# Designing an antibody against an archaeal sliding clamp

A lone phenylalanine lies among the nonpolar strand residues at one site on DNA polymerase sliding clamp 1 (pcn1) from Pyrobaculum aerophilum. This clamp is the target, and the binder is an antibody Fv. Every structure and change in binding described here is computed, not measured.

Target sequence: MAKQVLTYIDAKEFAYIIDSISVLVEEANFLIRNDGLYLRALDVSRTAMVDLAIPKESFEEFPEVEELRFGLNFKELKKLLRRVKKGDKISMEFEEGRVRIKLIGKSVRSIVVPSIEVVGEELPTPKVVYTAMVKAASDVLATAVKDADAVADEVKFEASEEALIISASSDKGEVEVKLDKNSELVYEFDVKEPASARFSLEYLVDITSKTSKISDIVTIELATAKPIYLSFDIPAGGKISYFIAPRVE

Starting design: VH: QVQLQQSGPGLVKPSQTLSLTCAISGDSVSSNSAAWNWIRQSPSRGLEWLGRTYYRSKWYNDYAESVKSRITINPDTSKNQFSLQLNSVTPEDTAVYYCARDEGSQASMEDWFGTGAFDIWGQGTMVTVSS VL: DIQMTQSPSSLSASVGDRVTITCRTSQSISSYLNWYQQKPGKAPKLLIYAASSLQSGVPSRFSGSGSGTDFTLTISSLQPEDFATYYCQQSYTFGQGTKVEIK

Backbone model:
Amino acid sequence: MAKQVLTYIDAKEFAYIIDSISVLVEEANFLIRNDGLYLRALDVSRTAMVDLAIPKESFEEFPEVEELRFGLNFKELKKLLRRVKKGDKISMEFEEGRVRIKLIGKSVRSIVVPSIEVVGEELPTPKVVYTAMVKAASDVLATAVKDADAVADEVKFEASEEALIISASSDKGEVEVKLDKNSELVYEFDVKEPASARFSLEYLVDITSKTSKISDIVTIELATAKPIYLSFDIPAGGKISYFIAPRVE
Amino acid sequence: QVQLQQSGPGLVKPSQTLSLTCAISGDSVSSNSAAWNWIRQSPSRGLEWLGRTYYRSKWYNDYAESVKSRITINPDTSKNQFSLQLNSVTPEDTAVYYCARDEGSQASMEDWFGTGAFDIWGQGTMVTVSS
Amino acid sequence: DIQMTQSPSSLSASVGDRVTITCRTSQSISSYLNWYQQKPGKAPKLLIYAASSLQSGVPSRFSGSGSGTDFTLTISSLQPEDFATYYCQQSYTFGQGTKVEIK
């Protein structure tokens, strides 16, 4: 029986990835296929989706399997990951009904957690045709949504041929952040058709805060009254991304 | 109780336009939690989705690739209806045509998966394309 | 494109039998698989949505299960009114149908 072991060189980066997923869900299924590690999950209100794809080439060790599915509770995993030190590797060894997790550094620390049954099915990719794309500094987006959260519970994204405008308004005040296409903080700007949509701030502050520790760059894709797509490249390879359903009138 | 009532001619000549109408009662064609579909059924192709129209802040259409060059689906809010127009028909377009509702959440990502169930159907209209 | 194949294409069963119909997809997709019943001359009727959720007004003898590429509709005790053709559907694709004949 071949050992089923997955080893990721940067345990701290893996911890940030787990933190980012856990914004939406407390538990989820991971899916290992012959080409990578995948996760897709909806939050409890079914308004936001997280999507993780890490190719097998990003791992030091990767199982040779057609398909392996395991569910984890992130509460327990995050407790272990708080103990991660710079330079540690993380290893997961899959056993019947449980996962042995090792932090490999100057010493090896090991815990065993149950593999849980998470109710949920594989989710399809949302069928959205985007008309606007902006790549920008991720901390700029994080600051913009945090400013919006201070005054409102929803935020408006407006992409024009000249700029991306992020705004919020309420009785408490108004916030507007303008990302001009020529700004040094905007790395790519491609607006085929202007786009406008409003989104709940429920998850956006935590998503952008957590993911800015993974990537300095966010890709933002918009279409009028369609889900926003936020994508973050993982330095070791792969991508973590989010869809958030738009507010309706 | 939501009901869909279809109308339109049952015989269309080749190269002409097939036109059908679906009247909605008990719901609104502009409902922000529904989408309004046309589906056809023939012995050779079985059930075949053709397209939909729906309102989410503005009107949207999605069309099946196989017919998208020939199809138009339009809402009519004043009559609470939606229509199908299929241009340049051939005998291969002979089928029973159904209108159908799929119902999704306004704020749900599920609205964007294209995986909704068709919970309310019209009675069907047999359309024959023949000289 | 996802292809959907139902098995069997047709079957004959007696009243009271347990009937199982399968739907296989060409690749692993989502749990949003739906089942319909269609009687001759009538529109399809939704039975099961999201693989296993029973539509309102549908008798409890109907059940759905499955994940990945394999999905199943089960009729626990076949009744005379269950003579029909059954279709699976995911996204905008329908299976070819399974005809259930009472005998």
């Amino acid at each position: 029986m071949a050992k089923q072991v997955l080893t990721y060189i940067d345990a701290k980066e893996f911890a940030y990835i787990i933190d980012s997923i856990s914004v939406l869900v407390e538990e989820a299924n991971f899916l290992i296929r012959n080409d990578g590690l995948y996760l897709r999950a909806l939050d409890v209100s079914r308004t936001a989706m997280v999507d993780l794809a890490i190719p097998k080439e990003s791992f030091e060790e990767f199982p040779e399997v057609e398909e392996l599915r395991f569910g984890l509770n992130f509460k327990e995993l995050k407790k272990l990951l708080r103990r991660v030190k710079k330079g540690d590797k993380i290893s997961m060894e899959f056993e019947e009904g449980r996962v042995r997790i090792k932090l490999i550094g100057k010493s090896v620390r090991s815990i065993v957690v149950p593999s849980i049954e998470v109710v949920g099915e594989e989710l399809p990719t949302p069928k959205v045709v985007y008309t606007a794309m902006v790549k920008a500094a991720s901390d700029v987006l994080a600051t913009a949504v945090k400013d919006a959260d201070a005054v409102a519970d929803e935020v408006k994204f407006e992409a024009s041929e000249e700029a991306l405008i992020i705004s919020a308004s309420s009785d408490k005040g108004e916030v507007e952040v303008k990302l001009d296409k020529n700004s040094e903080l905007v790395y790519e700007f491609d607006v085929k058709e202007p786009a406008s949509a409003r989104f709940s701030l429920e998850y956006l502050v935590d998503i952008t805060s957590k993911t800015s520790k993974i990537s300095d760059i966010v890709t933002i894709e918009l279409a009028t009254a369609k889900p926003i797509y936020l994508s973050f490249d993982i330095p070791a390879g792969g991508k973590i991304s989010y869809f958030i359903a738009p507010r309706v009138e | 109780q939501v009901q869909l009532q279809q109308s339109g001619p049952g015989l269309v000549k080749p190269s002409q336009t097939l036109s059908l109408t679906c009247a909605i009662s008990g719901d609104s064609v502009s409902s922000n939690s529904a989408a309004w579909n046309w589906i056809r059924q023939s012995p050779s192709r079985g059930l075949e989705w053709l397209g939909r129209t729906y309102y989410r802040s503005k009107w949207y259409n999605d069309y099946a690739e196989s017919v998208k060059s020939r199809i138009t689906i339009n809402p009519d809010t004043s009559k609470n209806q939606f229509s199908l127009q299929l241009n340049s028909v051939t005998p291969e377009d002979t089928a029973v045509y159904y209108c159908a509702r799929d119902e999704g959440s306004q704020a749900s990502m599920e609205d964007w998966f294209g995986t909704g169930a068709f919970d309310i159907w019209g009675q069907g209209t047999m359309v024959t394309v023949s000289s | 494109d996802i292809q959907m194949t139902q098995s069997p294409s047709s079957l004959s069963a007696s009243v009271g039998d347990r009937v199982t119909i399968t739907c296989r997809t060409s690749q692993s997709i989502s749990s949003y698989l739906n089942w319909y019943q269609q009687k001759p001359g009538k529109a399809p009727k939704l039975l099961i949505y999201a693989a296993s959720s029973l539509q309102s007004g549908v008798p409890s003898r109907f059940s759905g299960s499955g994940s990945g590429t394999d999905f199943t509709l089960t009729i626990s005790s076949l009744q005379p009114e269950d003579f029909a053709t059954y279709y699976c559907q995911q996204s905008y694709t329908f299976g070819q149908g399974t005809k259930v004949e009472i005998k």

Numbering runs sequentially along each chain, without an antibody scheme. Binder residues carry VH or VL, and all others belong to the target.

## CDR-H3 and the light-chain loops

Problem: The starting design has no reliable pose from which to read contacts. What happens with VH W112Y in CDR-H3 and VL A50K in CDR-L2?

Solution: Predicted binding is about the same. A smaller ring and an added positive charge leave the pose unsettled, and neither is kept.

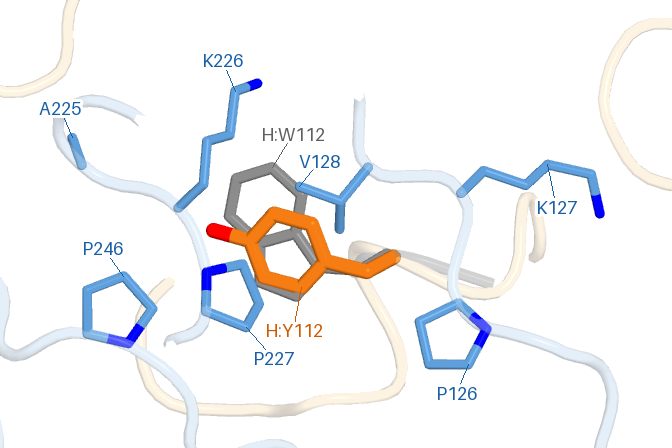
VH W112Y near target Val128, Lys226 and Pro246, with the old side chain gray, the new one orange and target residues blue. Only one of the repeated predictions is pictured each time, with dashes for its possible hydrogen bonds; the discussion ignores those that don't recur across predictions.

Problem: What if VH W112Y is paired with VL Y92W in CDR-L3?

Solution: This exchange of aromatic rings fares as poorly as the start in the prediction. No pose emerges, and the mutant is dropped.

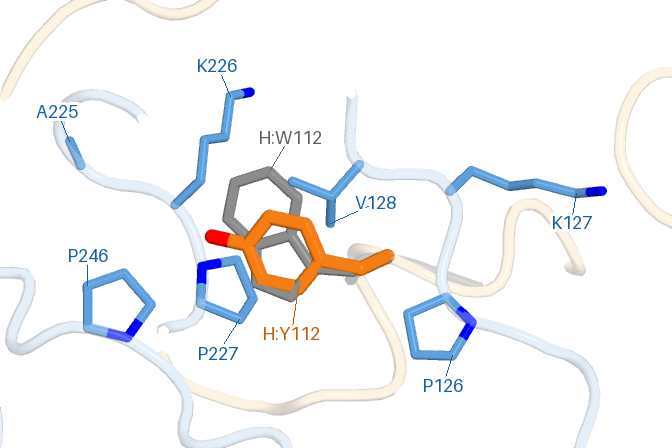
VH W112Y beside target Pro126, Lys127 and Pro227.

Problem: How does VH W112Y fare alongside VL S28R in CDR-L1?

Solution: The pair is predicted to improve binding slightly and becomes the working design. Since VH W112Y brings no gain in the other pairings, the arginine may be responsible, but the pose remains uncertain.

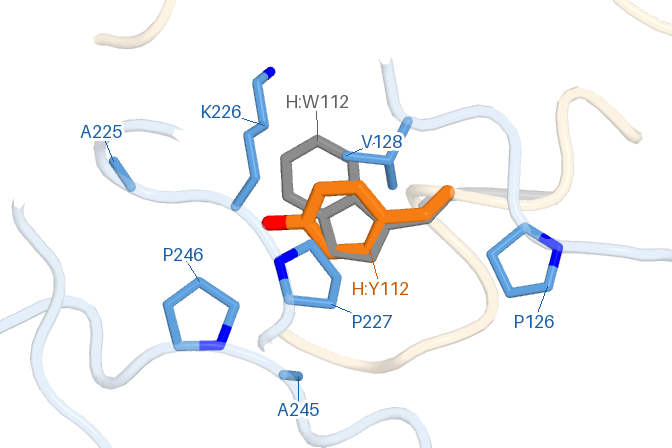
VH W112Y among target Val128, Pro227 and Pro246.

Problem: With contacts still unknown, what follows from VH E110A in CDR-H3 plus the reversion VL R28S?

Solution: The mutant comes out behind in the prediction. It removes two charges, and without a dependable pose their effects cannot be separated.

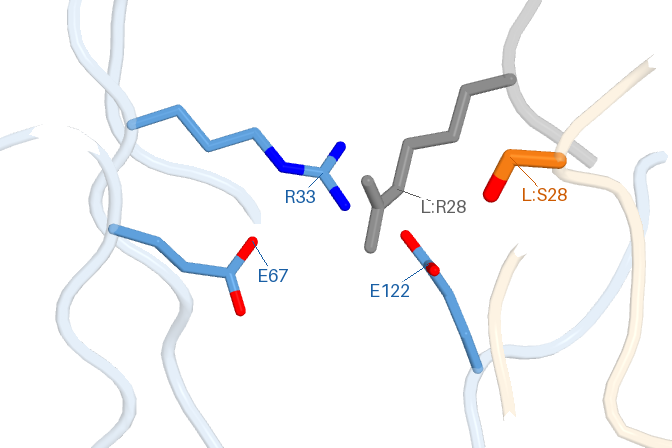
VL R28S with target Arg33, Glu67 and Glu122.

Problem: What about neutralizing the neighboring acid with VH D111Q, again alongside VL R28S?

Solution: This is predicted to impair binding slightly. There is no settled interface to explain why.

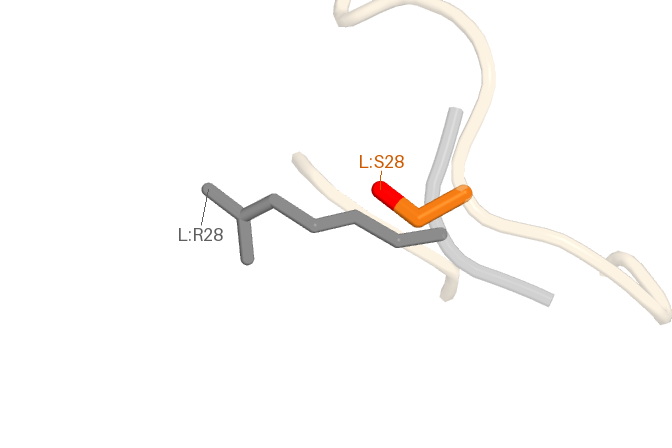
VL R28S, with the old binder overlaid on the new pose and no target residue nearby.

Problem: Suppose VL R28S accompanies VH G116H, which adds a side chain to CDR-H3. What changes?

Solution: The prediction is roughly level, and the working design stays. The histidine might offset the loss of arginine, though the pose is still unresolved.

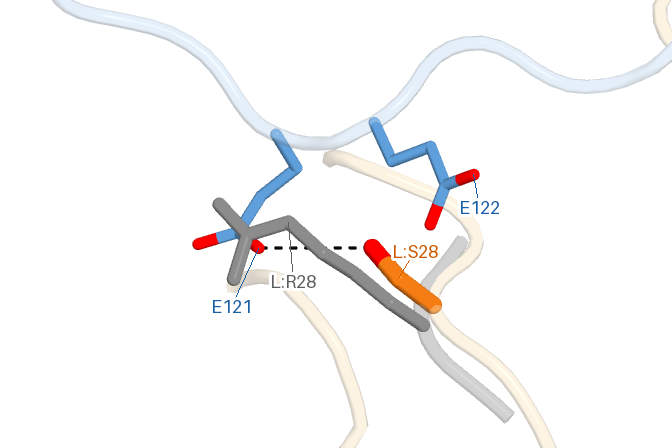
VL R28S near target Glu121 and Glu122, with the old binder overlaid on the new pose.

Problem: What do VH T115V in CDR-H3 and VL A50Y in CDR-L2 do, at positions with no known contacts?

Solution: Together they come out far ahead in the prediction, and both are carried forward. A pose now emerges, yet neither new residue touches the target consistently. The contacts do not explain the gain, which may come from how the loops are shaped or supported.

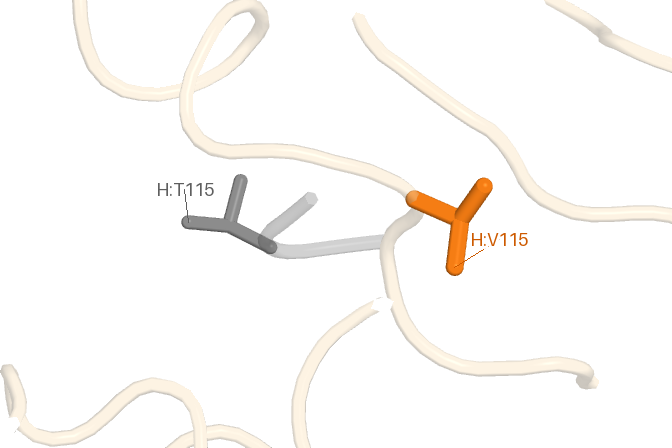
VH T115V, with the old binder overlaid on the new pose and no target residue nearby.

## The nonpolar pocket

Problem: VH Met109 in CDR-H3 nestles against Leu42, Thr47, Ala48, Pro126, Pro227, Phe243, Ile244 and Ala245, and shares a backbone hydrogen bond with Arg46. What does VH M109I do?

Solution: Predicted binding hardly changes, so methionine stays. Isoleucine keeps the hydrogen bond and most of the packing, trading Pro126 for Met49, which suggests that the pocket accepts either nonpolar shape. Elsewhere, VH Asn32 gains contact with Glu249, while VH Tyr112 loses Val128 and Pro246.

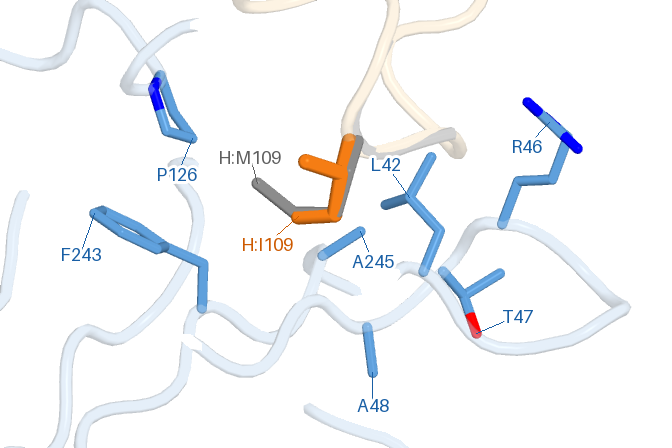
VH M109I among target Leu42, Arg46, Pro126 and Phe243.

## CDR-L1 and the flanks of CDR-H3

Problem: VL Arg28 forms a salt bridge with Glu122, although it also lies near the like charge of Arg69. VH Val115 has no lasting target contact. What happens with VH V115T and VL R28S?

Solution: The mutations are predicted to impair binding greatly. VL Ser28 hydrogen-bonds to the backbone of Glu122, but the salt bridge is gone and VH Tyr112 no longer rests on Lys226. The lost charge pair, a more polar CDR-H3, or both could be responsible.

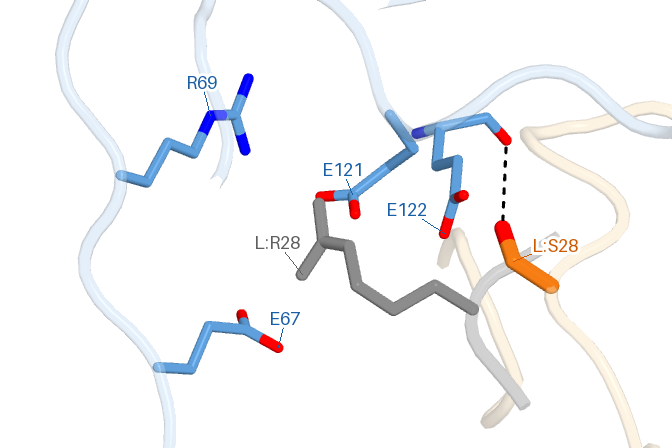
VL R28S beside target Arg69, Glu121 and Glu122.

Problem: Consider VH V115P, VL R28S and VL Y50A. Of the replaced residues, only the arginine steadily engages the target, at Glu122. How does this mutant fare?

Solution: It falls far behind in the prediction and loses its defined pose. Proline may distort the loop, or VL Tyr50 may provide indirect support, but neither effect is isolated.

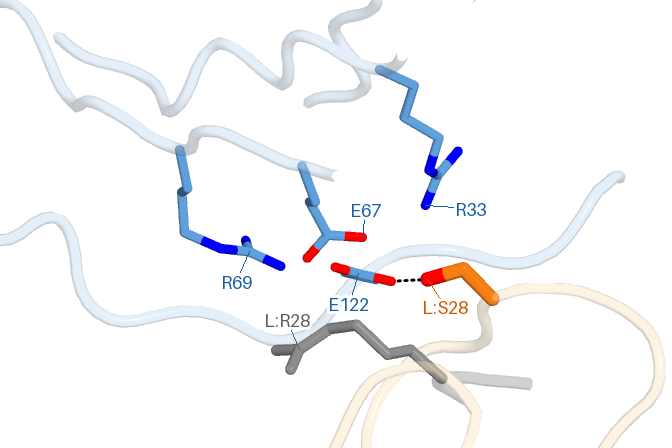
VL R28S with target Arg33, Glu67, Arg69 and Glu122.

Problem: VH Gly116 also makes no regular contact. What results from VH G116D with VL R28S and VL Y50A?

Solution: A large loss of binding is predicted, and the pose again becomes uncertain. The two reversions shared with the previous mutant are plausible causes, though the aspartate may contribute.

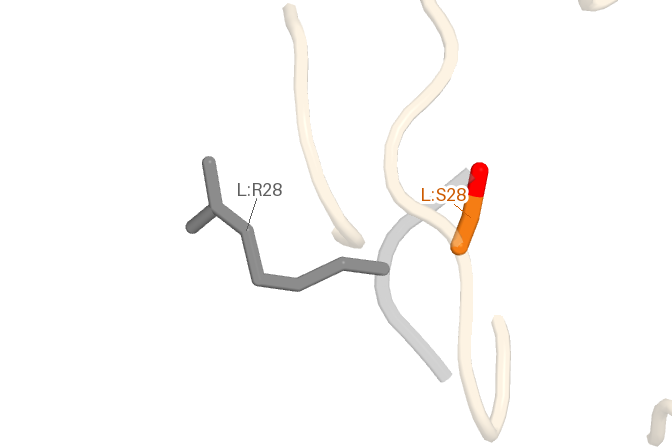
VL R28S, with the old binder superimposed on the new pose and no target residue in range.

Problem: VH Gln106 in CDR-H3 leans against Val248. What is the effect of VH Q106P alone?

Solution: This mutation is predicted to improve binding greatly and joins the working design. Proline touches the same valine, so no new partner explains the gain. Its ring probably suits that nonpolar neighbor and may hold the loop in a favorable shape.

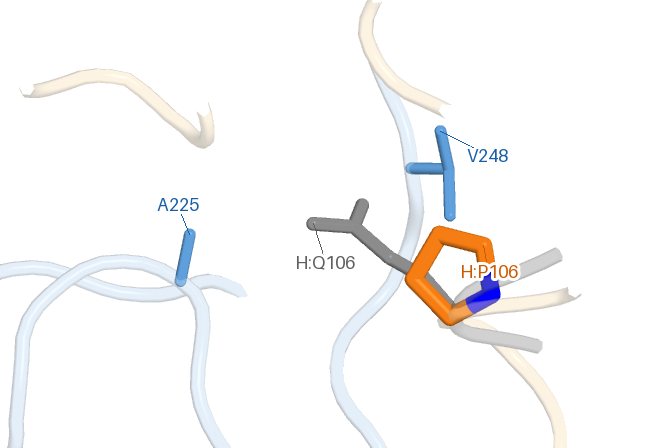
VH Q106P beside target Ala225 and Val248.

Problem: VL Arg28 still pairs with Glu122, while VH Val115 and VL Tyr50 lack stable target contacts. What do VH V115T, VL R28S and VL Y50A do now?

Solution: The mutant probably comes out behind in the prediction and is not kept. VL Ser28 only grazes Glu122, and the other two positions gain no contacts, so the lost salt bridge may matter. A pose survives, perhaps helped by VH Pro106.

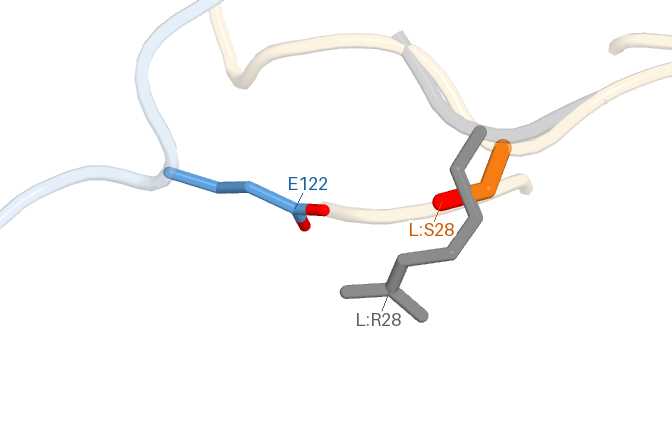
VL R28S near target Glu122, with the old binder overlaid on the new pose.

## CDR-H2 and the pocket's edge

Problem: VH Arg56 in CDR-H2 just brushes Thr224 and Ala225, while VH Phe113 in CDR-H3 lies against Met49, Leu123, Pro124 and Pro126. What follows from VH R56Y with VH F113I?

Solution: In the prediction this pair comes out far behind, with no reliable pose. Isoleucine may fail to cover the surface that the flat ring spans, although the CDR-H2 mutation could share the blame.

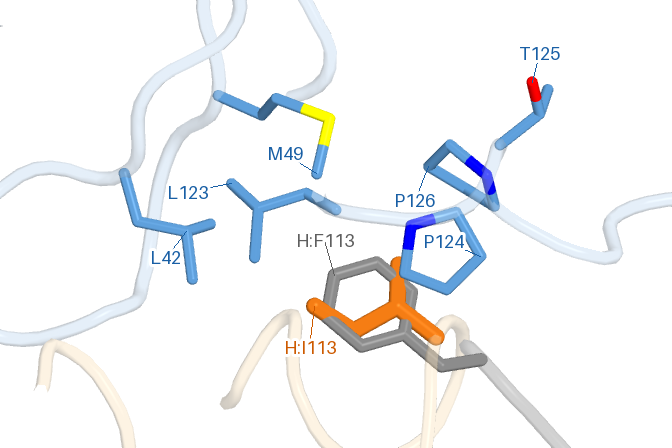
VH F113I among target Met49, Leu123, Pro124 and Pro126.

## The whole interface

The best design carries VH Q106P, W112Y and T115V with VL S28R and A50Y. It is predicted to bind far better than the start, through a confidently modelled interface.

Final design: VH: QVQLQQSGPGLVKPSQTLSLTCAISGDSVSSNSAAWNWIRQSPSRGLEWLGRTYYRSKWYNDYAESVKSRITINPDTSKNQFSLQLNSVTPEDTAVYYCARDEGSPASMEDYFGVGAFDIWGQGTMVTVSS VL: DIQMTQSPSSLSASVGDRVTITCRTSQRISSYLNWYQQKPGKAPKLLIYYASSLQSGVPSRFSGSGSGTDFTLTISSLQPEDFATYYCQQSYTFGQGTKVEIK

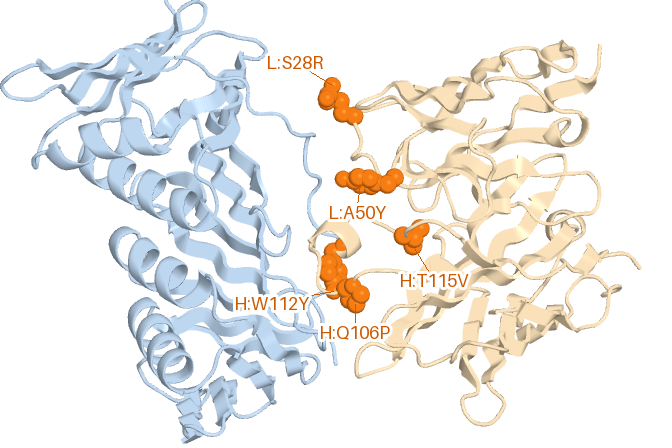
The final complex, with the target pale blue, the binder pale orange and side chains that differ from the start as orange spheres.

The predictions favor an interface built around CDR-H3. VH 109 takes methionine or isoleucine in the pocket by Phe243, with VH Phe113 covering the adjoining nonpolar surface. VH Tyr112 lies against Val128, Lys226, Pro227 and Pro246. Proline at VH 106, next to Val248, is the one gain traced to a single mutation.

Polar contacts surround this core. The modelled salt bridges join VL Arg28 to Glu122, VH Glu110 to Arg46 and VH Lys58 to Glu193, while VH Tyr54 and VH Tyr60 hydrogen-bond to Lys226 and the Thr224 backbone, respectively.

The predictions also favor keeping VH Val115 and VL Tyr50 together, despite their lack of steady target contact. Judging from combined mutations, they argue against removing the charges at VH 110 and VL 28, or replacing VH Phe113 along with VH Arg56.